Researcher: The target is a CENP-V/GFA domain-containing protein from Elsinoaceae: MSDTQSSDETVTGSCLCKAVTYKATGTPMIKTICHCYNCRKASGGPMQGSSVYLKQQVAITGDSALKTYSDPATDSATPFNRLFCTGCGSQMFGWSPLAERMMGQQILAVNTGTLDREFVNAWTPTNEQYCETKGCWVPRLVGEEGMGRFKRSMMGDKAE

The starting design is a 64-residue minibinder: MKGLSKEEKLKVLRKEAYELRKEFKEKGPSRELFLKIHRTYGEMSNLNDTMSELDGDMDEIDSQ

Co-folded model of the target and the binder:
């Protein structure tokens, strides 16, 4: 693989009011869709898309406008920390103390809907989680057999 | 790991998790390693009866 491959990719995004902006460099570990009820409630949408990076890949500007909601209702009983803009409410990022302990590094999920238009329109998931609670009207979003589709978390059973 | 006791299985998984985390730290972002680490911790979680047992496994791995 040449050194000039997609590992040099840069994407940008912001909250609705643009008080928070970010630049993410390099390839995320996964691009995932989560169908769990907590993600649906937090986003106000039928699902939550995110790209999962090492924290060091993501440069945030205006982080003083971010506030954290520590969501305790997880399968692991450890909280999932959801960062949102206090000015406009945009759900921007997420991170899990459990995931960081597992990986031994800081991990940041960047919510797909916050990507700038040229990047969000080209975004496609590689993983799909909590497929057992997917809305019945939502088609299967990750089509390749053997792709990362999970009944619940990525620690558990795969979905068909 | 057929034929191994619960504790023997956990020892194998702890070693695997430690080695995968080390490789992940050295190589940087990798979908393959990210997913393998999740699977390894998922197997440990399935063997443990309580969160305190899983926390103990993670504490032991963290101490290496």
């Amino acid at each position: 693989m040449s050194d000039t491959q997609s590992s040099d990719e840069t994407v940008t995004g912001s909250c609705l009011c643009k008080a928070v902006t970010y630049k993410a460099t390099g390839t995320p570990m996964i691009k995932t869709i989560c169908h769990c009820y907590n993600c649906r409630k937090a986003s106000g949408g039928p699902m939550q898309g995110s790209s999962v990076y090492l924290k060091q890949q993501v440069a945030i500007t205006g982080d003083s406008a971010l506030k954290t909601y520590s969501d305790p209702a997880t399968d692991s009983a450890t909280p999932f920390n959801r960062l949102f803009c206090t000015g406009c409410g945009s759900q921007m990022f997420g991170w899990s103390p459990l995931a960081e302990r597992m990986m031994g590094q800081q991990i940041l999920a960047v919510n797909t809907g916050t990507l700038d238009r040229e990047f969000v329109n080209a975004w496609t998931p590689t993983n799909e989680q909590y497929c057992e609670t997917k809305g019945c009207w939502v088609p299967r979003l990750v089509g390749e057999e053997g792709m990362g589709r999970f009944k619940r978390s990525m620690m558990g059973d795969k979905a068909e | 790991m057929k034929g191994l006791s619960k504790e023997e299985k956990l020892k194998v998984l702890r070693k695997e998790a430690y080695e995968l985390r080390k490789e992940f730290k050295e190589k940087g972002p990798s979908r393959e390693l990210f997913l393998k680490i999740h699977r390894t911790y998922g197997e440990m979680s399935n063997l443990n009866d309580t969160m305190s047992e899983l926390d103990g496994d993670m504490d032991e791995i963290d101490s290496q």

How does it sit?

Modeller: All structures and binding effects here come from calculation, not experiment. The binder's first two helices cover a methionine-rich patch, with Phe24, Phe34, Ile37, His38 and Tyr41 spread over target Met29, Ile30, Met102, Met103, Met154 and Met155. From the third helix, Asp55, Asp59 and Asp62 form salt bridges with target Arg101.

Researcher: What does Ser30Asp/His38Asn do?

Modeller: Predicted binding is stronger, and this becomes the template, the design that further swaps build on. Residue 30, in a loop, still only grazes target Met29. In the second helix, Asn38 keeps target Met102 and Met154 but loses Met103 and Met155. A smaller side chain may fit better there, though neither swap is isolated.

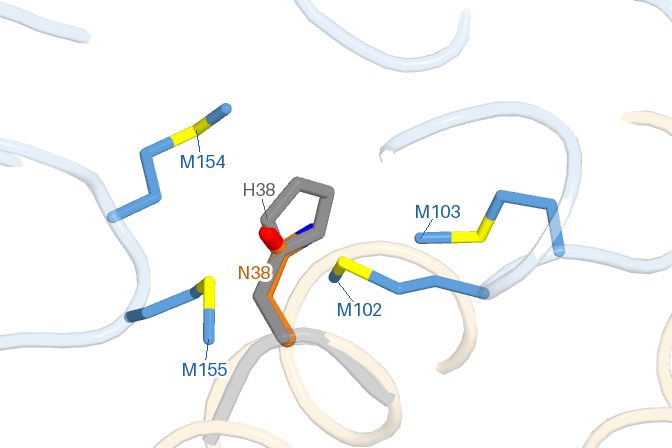
His38Asn beside target Met102, Met103, Met154 and Met155, with the old side chain gray, the new orange and target residues blue. These views use one predicted model apiece and draw its polar contacts as dashes; the text follows the consensus of the predictions, so the two can differ.

Researcher: And Ala17Leu/Arg31Gln/Arg39Lys?

Modeller: They are predicted to improve binding, and all three join the template. Arg31 hydrogen-bonds to target Thr126, Asn127 and Gly146. Gln31, also in the second helix, instead rests on Ile30, bonds to Thr126's side chain and backbone, and pairs backbones with Met29. Binder Leu35 gains target Ile30 and Met154. Leu17 and Lys39 make little or no contact, so glutamine is a plausible but unproven cause.

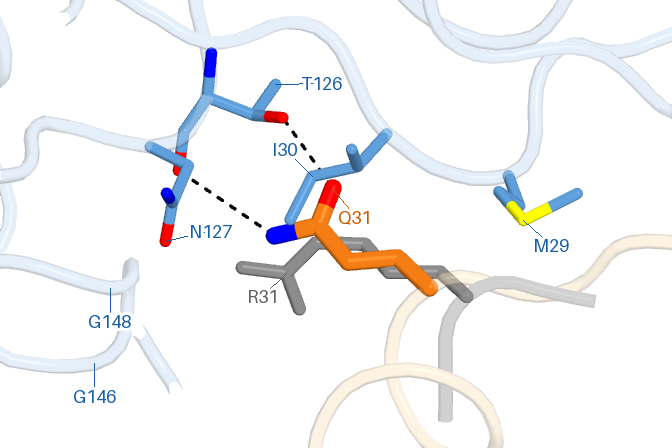
Arg31Gln with target Met29, Ile30, Thr126 and Asn127.

Researcher: Next is Glu26Ser/Ile37Leu/Met58Ile.

Modeller: Predicted binding is weaker, so the template stays. Residue 26 remains out of contact, while 37 keeps target Met102 and Met103 and 58 keeps Arg101. Binder Gln31 loses a bond, but other contacts appear, leaving no clear explanation.

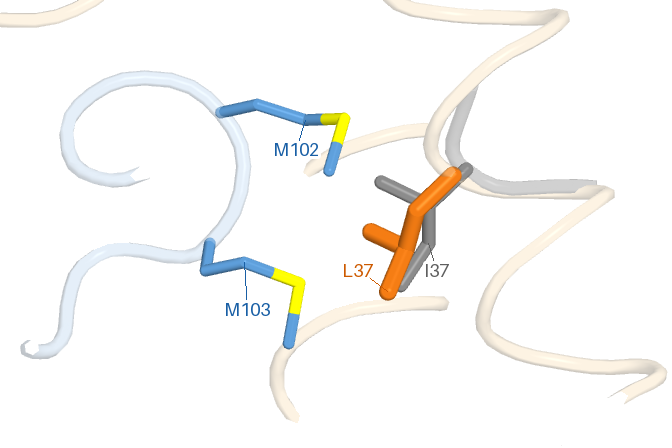
Ile37Leu with target Met102 and Met103.

Researcher: What about Gln31Glu/Tyr41Gly?

Modeller: The pair is predicted to impair binding severely and is dropped. Glu31 bonds to target Thr126 and Asn127 but loses the backbone bonds to Met29 and Thr126. Tyr41's ring covers target Leu98, Met102 and Met155, whereas glycine just brushes Met102 and tends to destabilize helices. Either change could be responsible.

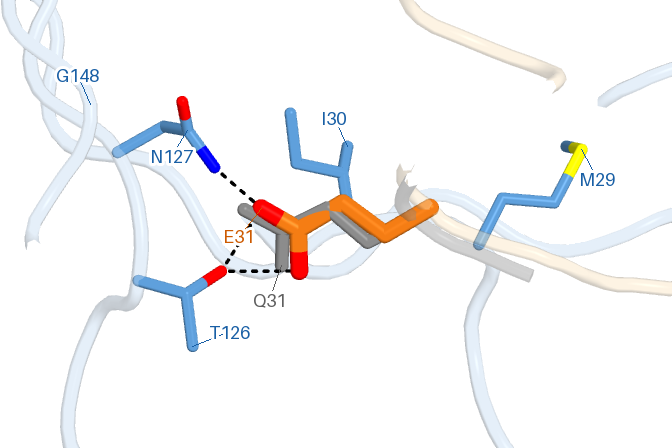
Gln31Glu with target Met29, Ile30, Thr126 and Asn127.

Researcher: How does Lys25Arg/Asp57Leu fare?

Modeller: Predicted binding is essentially unchanged, and neither is kept. Both positions lack steady contacts in the template, and afterwards Arg25 merely skims target Gln105.

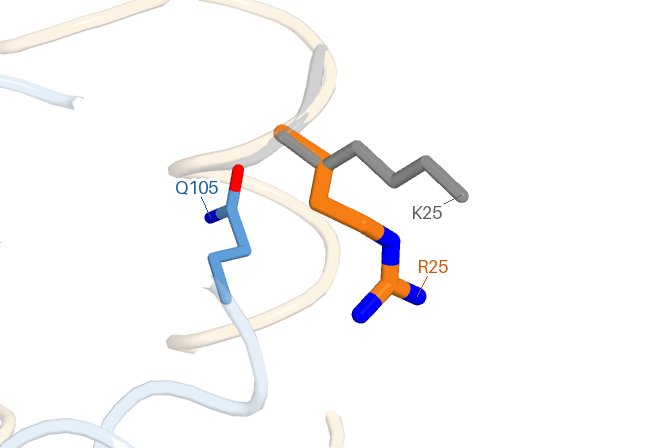
Lys25Arg with target Gln105.

Researcher: Then Gln31Arg/Asn38Gln/Ile61Val?

Modeller: Predicted binding is much weaker, so the template holds. The binder shifts. Arg31 bonds to target Thr126 and Asn127 but gives up Met29 and Ile30, Gln38 loses Met155, and Val61 makes only glancing contact. The longer side chains may fit this surface less snugly.

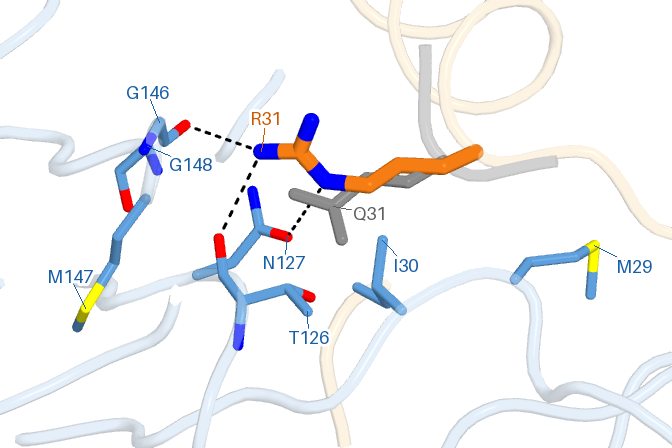
Gln31Arg with target Met29, Ile30, Thr126 and Asn127.

Researcher: What follows from Asn38Tyr/Met58Gly/Asp62Ala?

Modeller: A large loss in predicted binding, and all are discarded. Tyr38 touches the same methionines as asparagine, but the binder moves. Residues 58 and 62 leave target Arg101, with Ala62 meeting Thr32 and Ser50 instead. Losing Met58's packing may dislodge the third helix, or tyrosine may be too bulky.

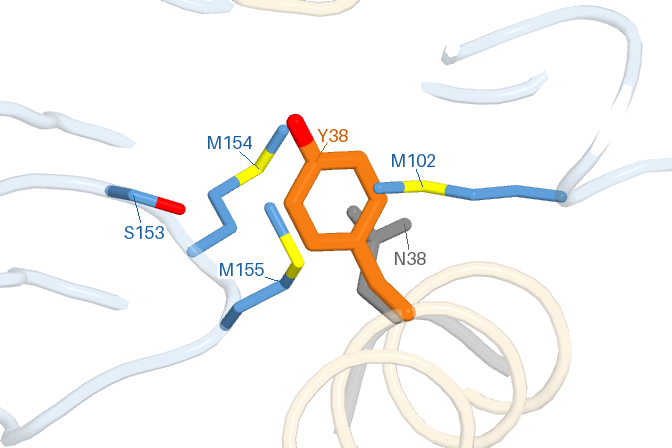
Asn38Tyr with target Met102, Met154 and Met155.

Researcher: And Phe24Ile/Asp30Met/Ile37Phe?

Modeller: These are predicted to impair binding greatly and are left behind. In the first helix, Phe24 spans target Met29 and Met103, but the shorter isoleucine reaches only Met103. Residues 30 and 37 keep their partners, while binder Gln31 loses both bonds to the target backbone. Lost reach or crowding by Phe37 could contribute.

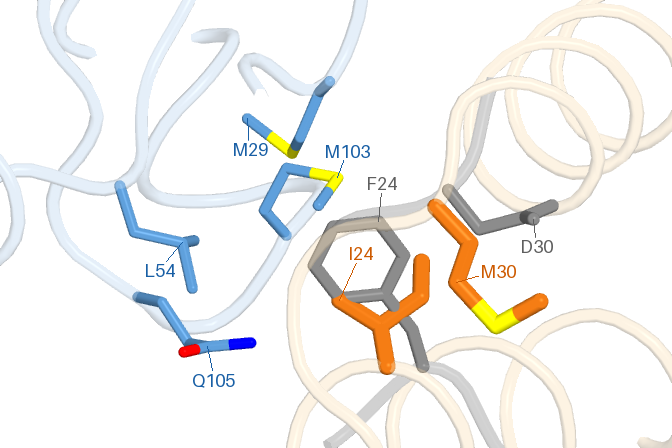
Phe24Ile and Asp30Met with target Met29, Leu54, Met103 and Gln105.

Researcher: What does Pro29Tyr/Asp55Glu/Asp62Trp give?

Modeller: Far weaker predicted binding, so nothing carries forward. The binder repositions, and Tyr29, in the loop, trades target Leu54 for Thr27 and Pro28. Glu55 loses aspartate's salt bridge and hydrogen bond with target Arg101, and Trp62 finds no steady partner. Keeping the charge does not preserve the pairing here.

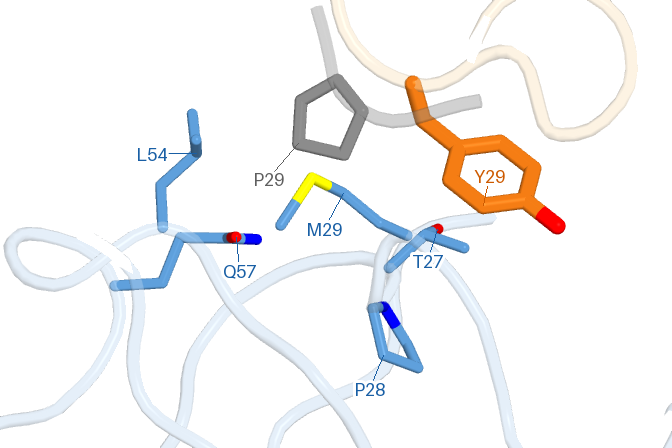
Pro29Tyr with target Thr27, Pro28, Met29 and Leu54.

Researcher: How about Phe24His/Glu26Ala?

Modeller: Predicted binding holds about level, and the template stands. His24 still spans target Met29 and Met103 and adds a hydrogen bond to Gln105, perhaps offsetting bonds lost by binder Gln31 and Asp55. Residue 26 stays clear of the target.

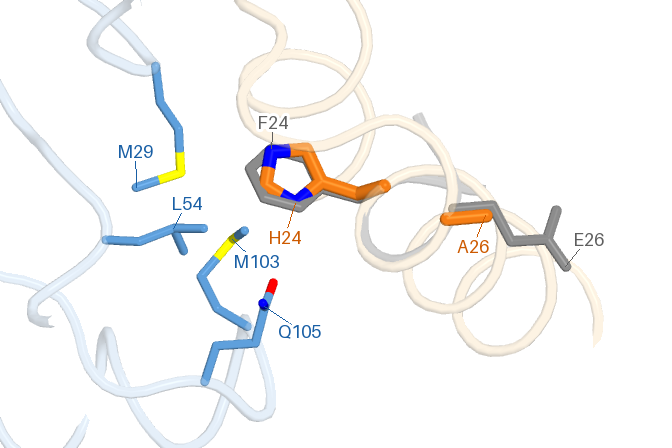
Phe24His and Glu26Ala with target Met29, Met103 and Gln105.

Researcher: And Lys25Arg/Asn48Ala?

Modeller: There is no real change in predicted binding, and neither is adopted. Arg25 again skims target Gln105, and loop residue 48 has no steady contact either way. Binder Gln31 loses its bond to target Thr126's backbone, so that bond alone seems dispensable.

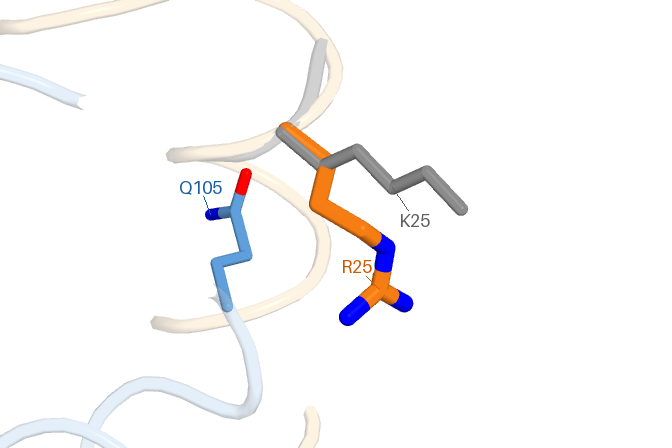
Lys25Arg with target Gln105.

Researcher: What happens with Phe34Leu/Asp59Glu?

Modeller: They are predicted to impair binding and are set aside. Leu34, in the second helix, keeps target Met29, Ile30 and Met103 but lacks phenylalanine's contact with Met154. Glu59 loses the salt bridge to target Arg101. Both chemically conservative swaps thus cost a contact.

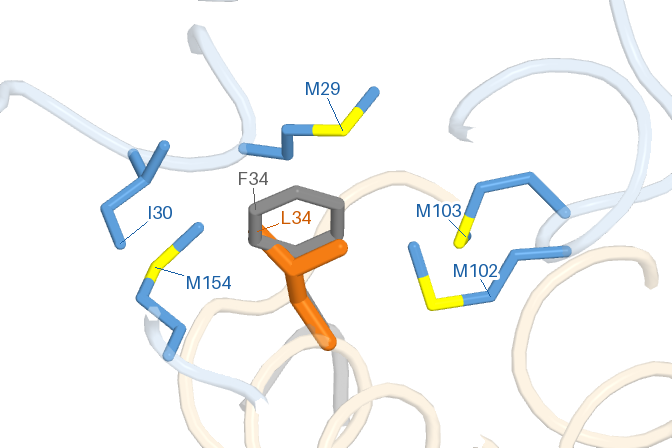
Phe34Leu with target Met29, Ile30, Met103 and Met154.

Researcher: And Phe24Met/Phe34Tyr?

Modeller: Predicted binding is about the same, so the template remains. Met24 still bridges target Met29 and Met103, and Tyr34 retains phenylalanine's partners, including Met154. Preserving this nonpolar coverage may be enough, even though binder Gln31 loses its bonds to the target backbone.

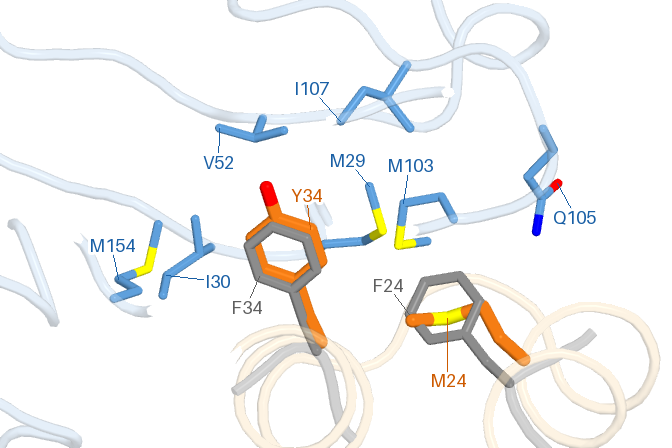
Phe24Met and Phe34Tyr with target Met29, Ile30, Met103 and Met154.

Researcher: What about Arg21Val/Gln31Asn?

Modeller: Predicted binding is much weaker, and both are dropped. In the first helix, Arg21 lies against target Met103, which valine hardly reaches. Asn31 bonds to target Met29's backbone but loses Ile30 and Thr126. Either side chain may be too short.

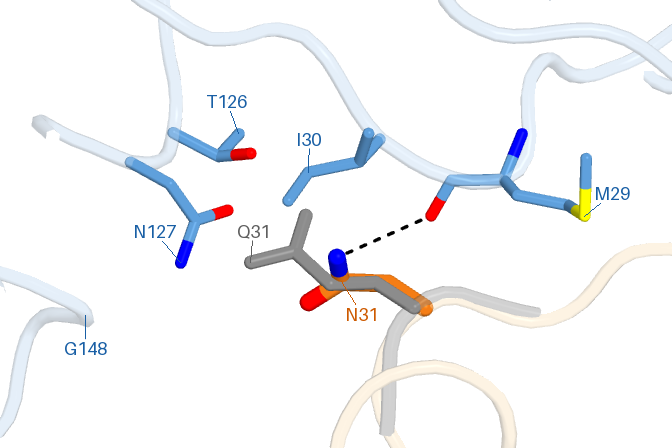
Gln31Asn with target Met29, Ile30 and Thr126.

Researcher: Then Pro29Ile/Gln31Tyr?

Modeller: This step is predicted to impair binding sharply and is not kept. Ile29 retains proline's partners and adds target Gln57. Tyr31 keeps Ile30 but trades the Met29 and Thr126 bonds for one to Asn127, and binder Leu35 loses target Ile30 and Met154. The ring may disturb nearby packing, or the loop may need proline's rigidity.

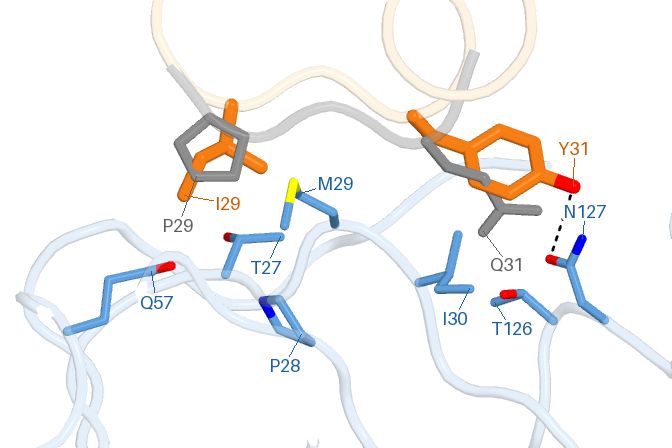
Pro29Ile and Gln31Tyr with target Met29, Ile30, Thr126 and Asn127.

Researcher: And Arg21Lys/Pro29Ile/Gln31Phe?

Modeller: Predicted binding is far weaker, so the template is retained. The binder cannot be placed reliably, so contacts offer no explanation. Phenylalanine lacks glutamine's hydrogen-bonding amide, but its role is uncertain.

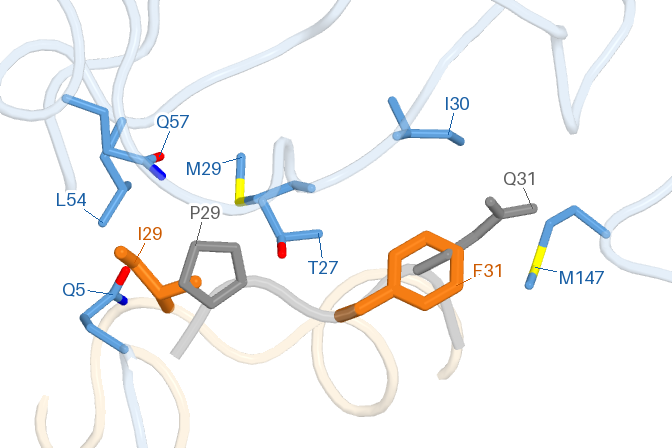
Pro29Ile and Gln31Phe with target Met29, Ile30 and Leu54.

Researcher: What does Pro29Asp/Phe34Trp do?

Modeller: Predicted binding falls steeply, and the pair is discarded. Asp29 leaves target Met29 and Leu54 for Thr27, plausibly because charge suits those nonpolar residues poorly. Trp34 adds target Val52, yet its bulk may crowd the site, and binder Gln31 loses both bonds to the target backbone.

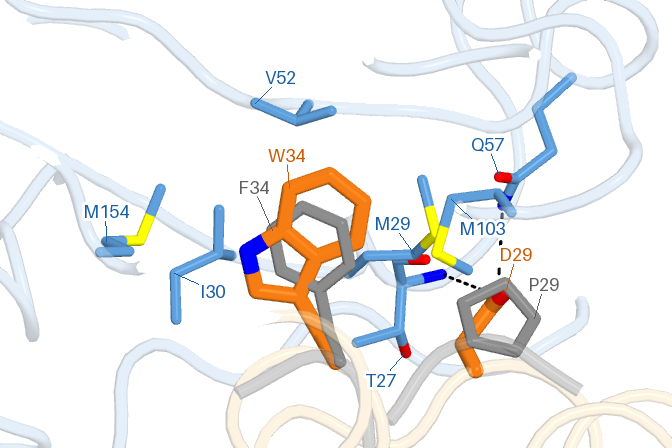
Pro29Asp and Phe34Trp with target Thr27, Met29, Val52 and Met154.

Researcher: Which design comes out best?

Modeller: The template carrying Ala17Leu/Ser30Asp/Arg31Gln/His38Asn/Arg39Lys, with a confidently modelled interface and far stronger predicted binding than the start: MKGLSKEEKLKVLRKELYELRKEFKEKGPDQELFLKINKTYGEMSNLNDTMSELDGDMDEIDSQ

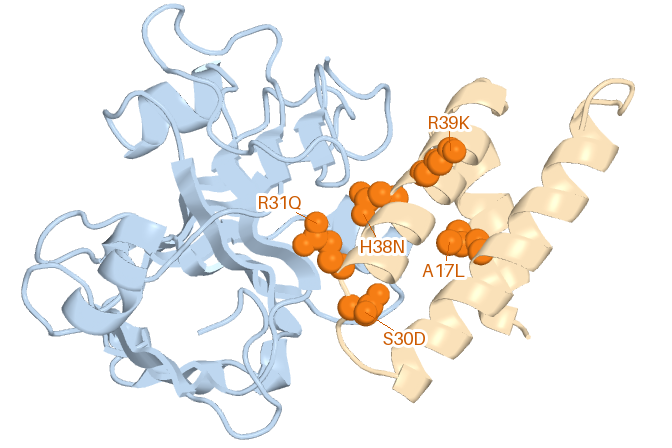
The final complex, with the target pale blue, the binder pale orange and side chains that differ from the start as orange spheres.

Researcher: So what does this target want?

Modeller: The predictions favor well-fitted nonpolar cover for its methionines, from binder Phe24, Phe34, Leu35, Ile37 and Tyr41, flanked by Arg21 and Pro29. Histidine or methionine seems tolerated at 24, as does tyrosine at 34. They also favor a compact asparagine at 38, glutamine at 31 reaching target Met29, Ile30 and Thr126, and binder Asp55, Met58 and Asp59 around target Arg101.

They argue against replacing Pro29 or Gln31, putting glycine at 41 or 58, using leucine or tryptophan at 34, and lengthening those aspartates to glutamate. Every step combines swaps, so these single-position preferences remain inferences.